# Nanobody edits against the RuvB C-terminal winged helix domain

The nanobody covered a patch of the RuvB C-terminal winged helix domain made of a positively charged helix, partly nonpolar strands and neighboring loops, one rich in acidic residues.

Target sequence: MIDNRAYKLLKRIYKKGRLPLLEISQITGVDEAKQPSSITSALKREKFISIWDTDKVIDELGDREWGGYAITLEGRAYVEKRRRETRNFWVPYSITTLVALLSLVTSIAEHWGTIMSWFAS

Starting nanobody: QVQLVESGGGLVQAGASLRLSCAASGSLDDYDIYYMGWYRQAPGKQRELVAAINIRLGSINYADSVKGRFTISRDRAKNMVYLQMNSLKPEDTAVYYCNFNGWEYDEKYESWGQGTQVTVSS

Numbering is sequential along each chain and follows no antibody scheme. All structures and binding outcomes here were predicted, and none was measured.

At the start, the binder's CDR1 and CDR2 lay against target Ala33, Gln35, Pro36, Ile51 and Trp66, with a salt bridge from CDR1 to target Lys44. CDR3 reached along the helix to target Ser41 and Arg45, while the framework met target Asp59, Leu61 and Asp63. Each trial was compared with the baseline, the best design up to then.

## Trial 1: Asp32 to Glu, Arg56 to His, Asp106 to Gln

Together, Asp32 to Glu (CDR1), Arg56 to His (CDR2) and Asp106 to Gln (CDR3) were disfavored by the calculation. The two aspartates had formed salt bridges with target Lys44 and Arg45, respectively, and binder Arg56 had rested on target Ile51 and Trp66. No reliable pose emerged, and the edits' effects could not be separated.

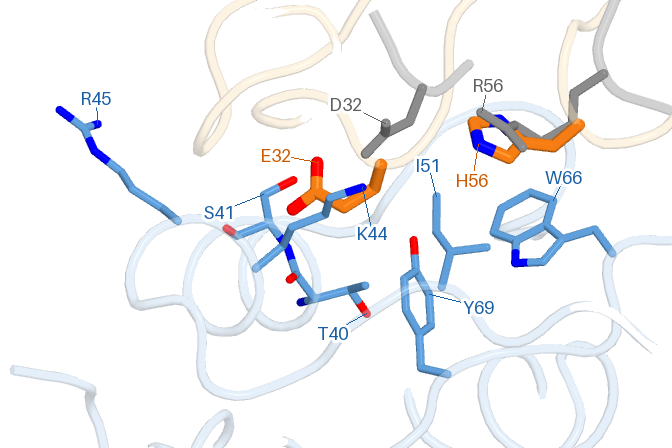
Asp32 to Glu and Arg56 to His near target Lys44, Ile51 and Trp66, with old side chains gray, new ones orange and target residues blue. Only one of the repeated predictions is pictured each time, with dashes for its possible hydrogen bonds; the text goes by what most predictions agree on, which may be fewer bonds.

## Trial 2: Tyr35 to Ile, Leu57 to Met, Asp106 to Trp

Tyr35 to Ile (CDR1), Leu57 to Met (CDR2) and Asp106 to Trp (CDR3) gave a poorer predicted binder, with uncertain placement. Binder Tyr35 had only grazed the target, and Leu57 had touched target Ala33 and Trp66. Tryptophan could not replace the charge paired with target Arg45, one possible cause.

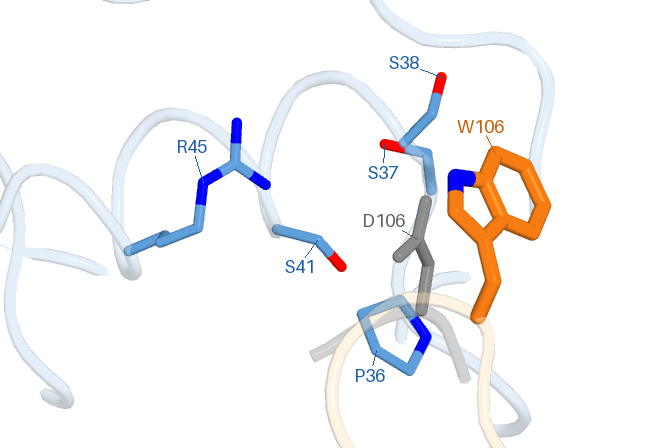
Asp106 to Trp beside target Ser41 and Arg45.

## Trial 3: Ile33 to Ser

Ile33 to Ser, in CDR1, was predicted to be deleterious. The isoleucine had nestled against target Gln35, Pro36 and Trp66, and the variant found no dependable pose. Small, polar serine probably covered the proline and indole rings poorly.

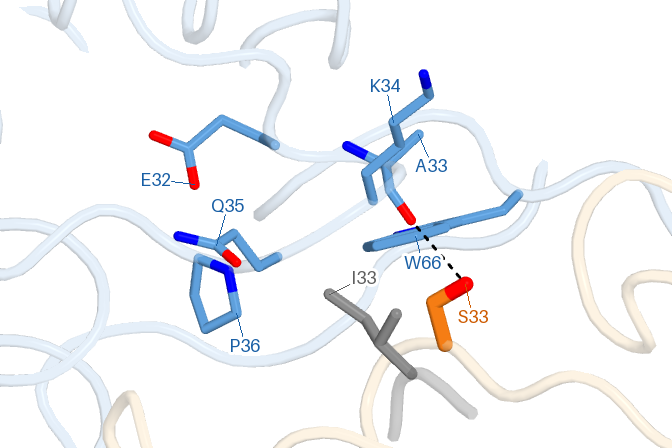
Ile33 to Ser near target Gln35, Pro36 and Trp66.

## Trial 4: Asn101 to Lys

The calculation disfavored Asn101 to Lys, in CDR3. The asparagine had no consistent target contact and the variant could not be placed reliably, so contacts offered no explanation.

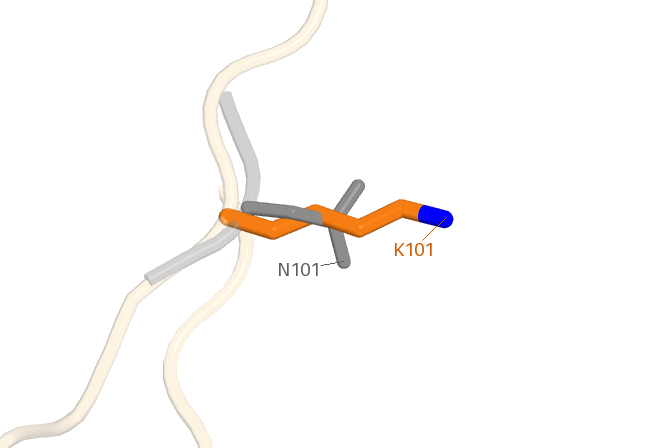
Asn101 to Lys laid onto the earlier pose, with no target residue close enough to draw.

## Trial 5: Arg56 to Gly

Arg56 to Gly, in CDR2, made a poorer predicted binder. Its pose was unresolved. Arginine's long side chain can pack as well as carry charge, and removing it presumably uncovered target Ile51 and Trp66.

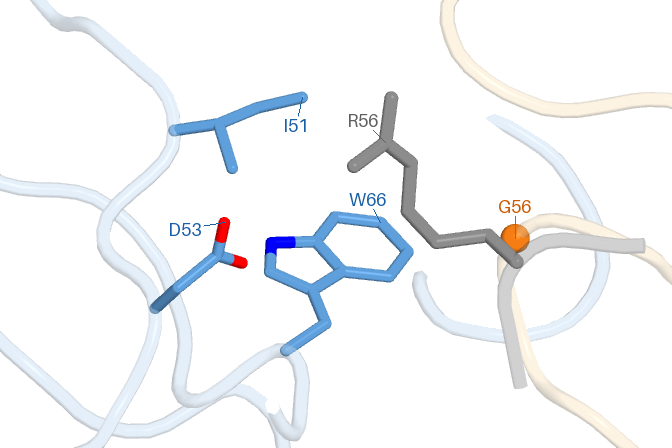
Arg56 to Gly laid onto the earlier pose, near target Ile51, Asp53 and Trp66.

## Trial 6: Leu57 to Met

On its own, Leu57 to Met in CDR2 was favored by the calculation and became the baseline. Methionine kept leucine's contacts with target Ala33 and Trp66 and also reached target Leu21. A longer, more flexible chain may have fitted this nonpolar surface better.

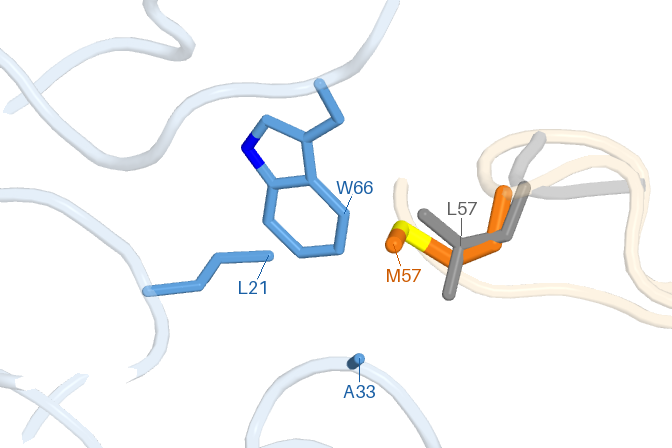
Leu57 to Met beside target Leu21, Ala33 and Trp66.

## Trial 7: Asn54 to His

Asn54 to His, in CDR2, was predicted to be beneficial and was carried forward. Both residues hydrogen-bonded to the backbone of target Ala33. Nearby, binder Arg56 gained a salt bridge with target Asp53, while binder Met57 left target Ala33 and framework Arg76 stopped packing against target Asp63. The benefit may have come from a small adjustment of the loop.

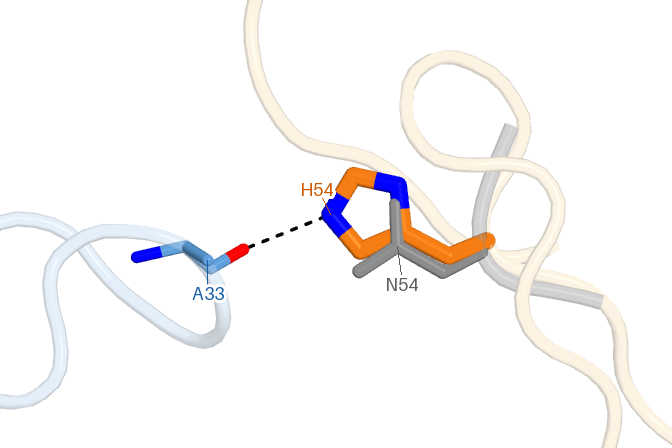
Asn54 to His beside target Ala33.

## Trial 8: Arg56 to Gly

On this baseline, Arg56 to Gly was strongly disfavored by the calculation. It again left no trustworthy pose. The arginine now paired with target Asp53 besides covering Ile51 and Trp66, so there was plausibly more to lose.

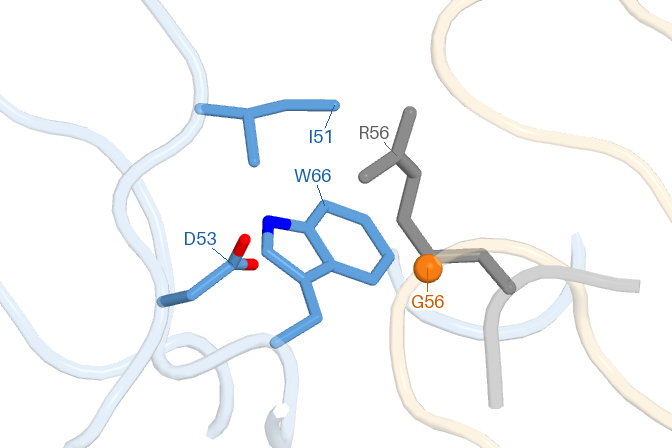
Arg56 to Gly near target Ile51, Asp53 and Trp66.

## Trial 9: Asp32 to Thr

Asp32 to Thr, in CDR1, was predicted to be neutral and was not kept. Threonine gave up the salt bridge to target Lys44, retained target Ile51 and added Trp66. Binder Ile33 gained target Lys34, while binder Arg56 lost target Asp53. New packing may have offset the lost charge pairs, neither of which seemed essential.

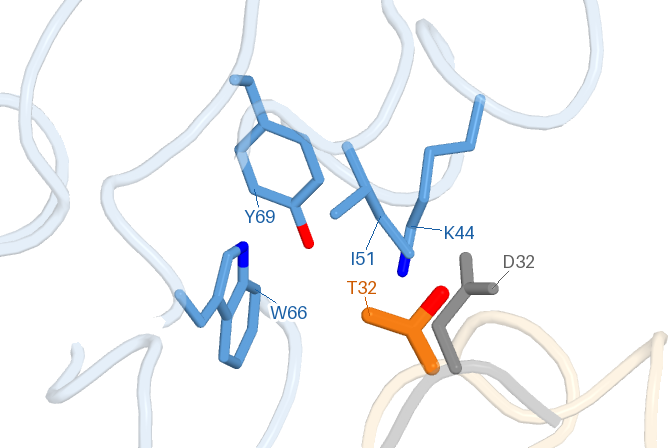
Asp32 to Thr near target Lys44, Ile51 and Trp66.

## Trial 10: Ile33 to Val

Ile33 to Val left predicted binding about the same, and the baseline stood. Valine held target Pro36 and Trp66 and traded Gln35 for Ala33 and Lys34. Binder Arg76 lost its salt bridge to target Asp63. A smaller nonpolar side chain with the same β-branching apparently sufficed.

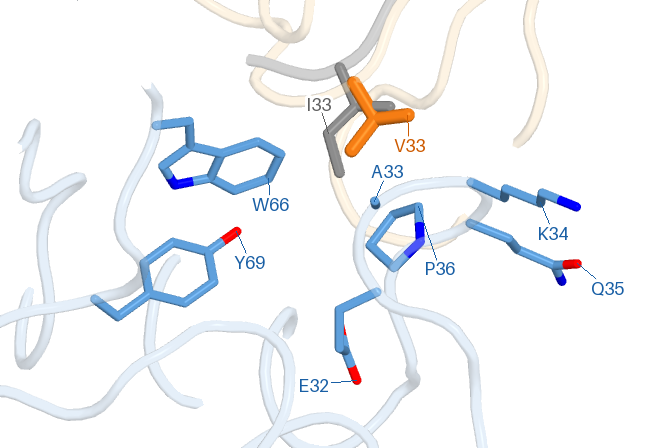
Ile33 to Val among target Ala33, Lys34, Pro36 and Trp66.

## Trial 11: Ile33 to Leu

With Ile33 to Leu, the nanobody was a poorer predicted binder. Leucine kept isoleucine's partners and added target Glu32 and Ala33, but binder Asp32 came off target Ile51. Leucine branches farther from the backbone than isoleucine or valine, which may have displaced its neighbor.

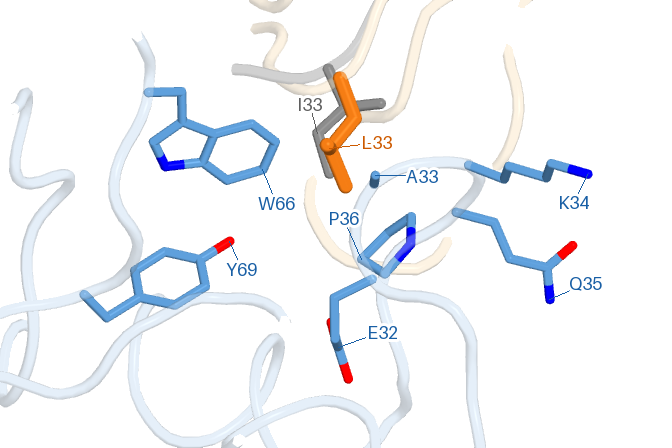
Ile33 to Leu among target Glu32, Ala33, Pro36 and Trp66.

## Trial 12: Tyr31 to Phe, Ile33 to Gly, His54 to Tyr

Tyr31 to Phe and Ile33 to Gly (CDR1), with His54 to Tyr (CDR2), were predicted to be highly deleterious. No credible pose remained. Binder Tyr31 had lacked a steady contact, but glycine removed the side chain against target Pro36 and Trp66, and tyrosine may have disrupted the hydrogen bond to target Ala33. None could be blamed alone.

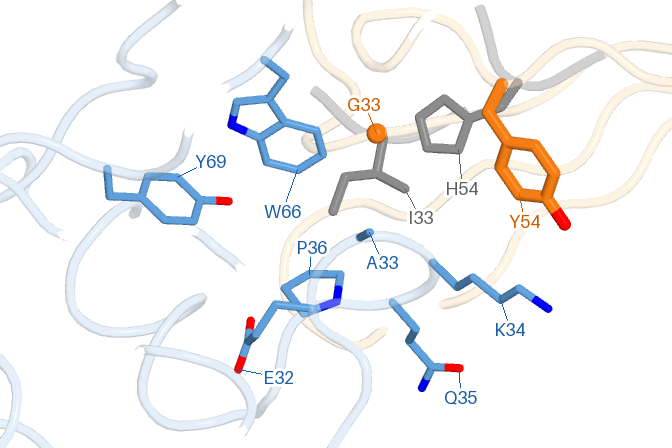
Ile33 to Gly and His54 to Tyr near target Ala33, Pro36 and Trp66.

## Trial 13: Asp30 to Gln, Ile33 to Val, Tyr109 to Glu

Asp30 to Gln and Ile33 to Val (CDR1), with Tyr109 to Glu (CDR3), gave a better predicted binder and a new baseline. Binder positions 30 and 109 made no steady contact before or after, and valine sat as in trial 10. Binder Asp32 gained packing against target Lys44 and Tyr69 and a hydrogen bond to the latter, while the salt bridges to target Asp53 and Asp63 disappeared. Since valine alone had been neutral, the other edits probably contributed indirectly.

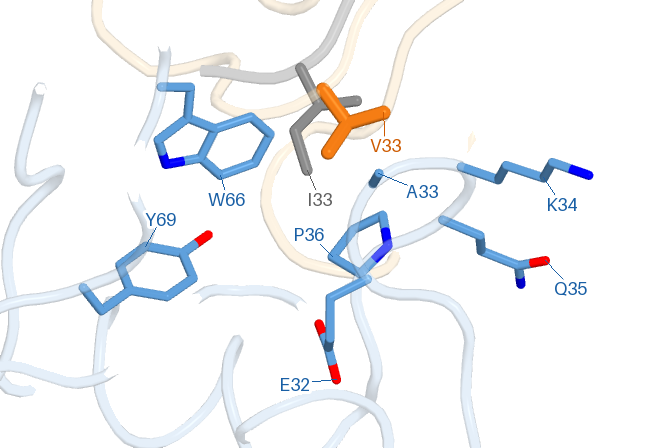
Ile33 to Val near target Lys34, Pro36, Trp66 and Tyr69.

## Trial 14: Asp32 to Trp, Tyr35 to Trp, Trp103 to Tyr

The calculation favored Asp32 to Trp and Tyr35 to Trp (CDR1) with Trp103 to Tyr (CDR3), and all three were kept. Binder Trp32 gave up aspartate's polar bonds but spread across target Lys44, Ile49, Ser50, Ile51 and Tyr69. Binder Trp35 only brushed target Lys34, and Tyr103 preserved the packing on target Gln35 and Pro36. Binder Gln30 and Glu104 gained backbone hydrogen bonds with target Lys44, while binder Val33 left target Ala33. Broader coverage of the strands may have helped, though no edit was isolated.

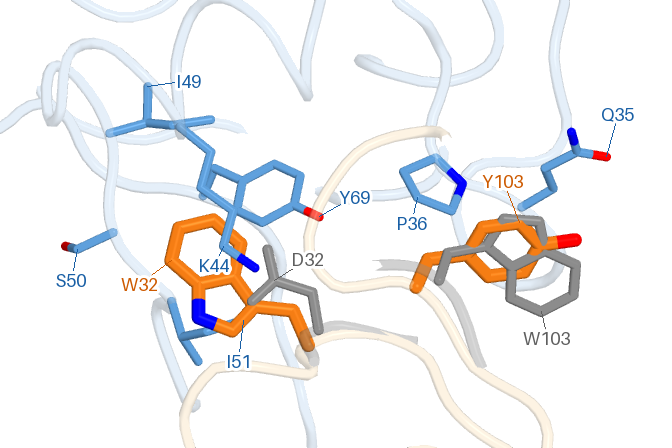
Asp32 to Trp and Trp103 to Tyr near target Pro36, Lys44, Ile49, Ile51 and Tyr69.

## Trial 15: Trp32 to Ile

Trp32 to Ile produced a far poorer predicted binder. Isoleucine kept target Lys44, Ile51 and Tyr69 and added Trp66, but no longer reached Ile49 or Ser50. Binder Val33 regained target Ala33. Nonpolar character alone seemed insufficient here without the indole's broad, flat face.

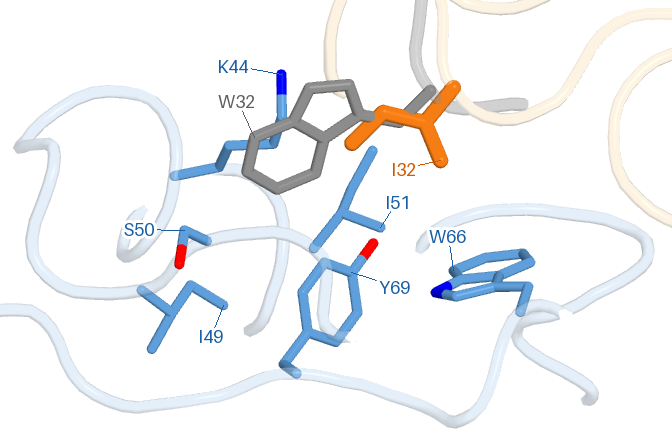
Trp32 to Ile near target Lys44, Ile49, Ser50 and Ile51.

## Trial 16: Trp32 to Ile, Trp35 to Tyr, Tyr103 to Trp

Trp32 to Ile, Trp35 to Tyr and Tyr103 to Trp were together disfavored by the calculation. Binder Ile32 touched only target Lys44, Ile51 and Trp66, and both backbone hydrogen bonds with target Lys44 vanished. The restored binder Tyr35 and Trp103 resumed their original contacts. The setback was smaller than with isoleucine alone, which the contacts did not explain.

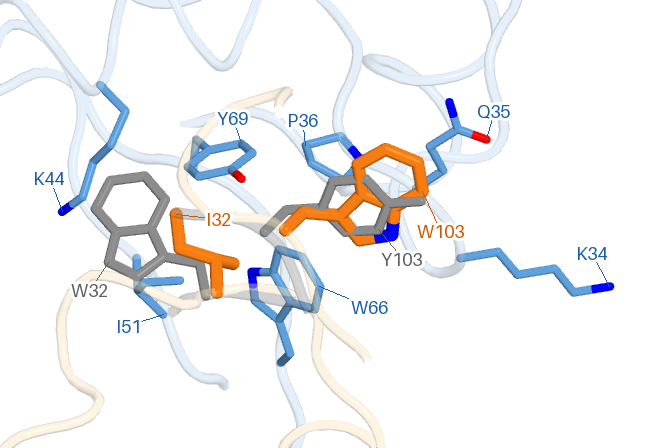
Trp32 to Ile and Tyr103 to Trp near target Pro36, Lys44, Ile51 and Trp66.

## The resulting design

The best design came from trial 14 and was a far better predicted binder than the start, with a confidently modelled interface. It carried Gln30, Trp32, Val33, Trp35, His54, Met57, Tyr103 and Glu109.

Final nanobody: QVQLVESGGGLVQAGASLRLSCAASGSLDQYWVYWMGWYRQAPGKQRELVAAIHIRMGSINYADSVKGRFTISRDRAKNMVYLQMNSLKPEDTAVYYCNFNGYEYDEKEESWGQGTQVTVSS

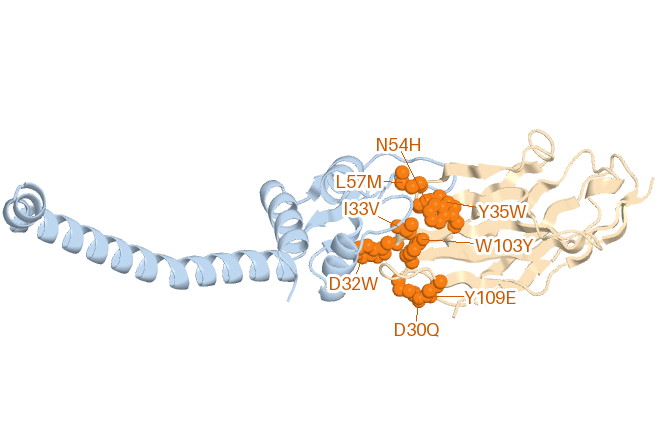
The final complex, with the target pale blue, the binder pale orange and side chains that differ from the start as orange spheres.

## What this target wants from a binder

The predictions favored a broad aromatic side chain at binder position 32, spanning target Lys44, Ile49 to Ile51 and Tyr69, and a nonpolar, β-branched one at 33, against target Pro36 and Trp66. In CDR2 they favored His54 bonded to the target Ala33 backbone, with long Arg56 and Met57 side chains over target Trp66.

The best model also placed binder aromatics at 103, on target Gln35 and Pro36, and at 105, on target Lys44 and Arg45. Binder Asp106 paired with target Arg45, and framework Arg74 with target Asp59, though none of these four positions was tested alone.

The predictions argued against Ile in place of binder Trp32, Ser or Leu at 33, Gly at 56 and Lys at 101. Overall, they favored well-fitted packing and tolerated the loss of several salt bridges.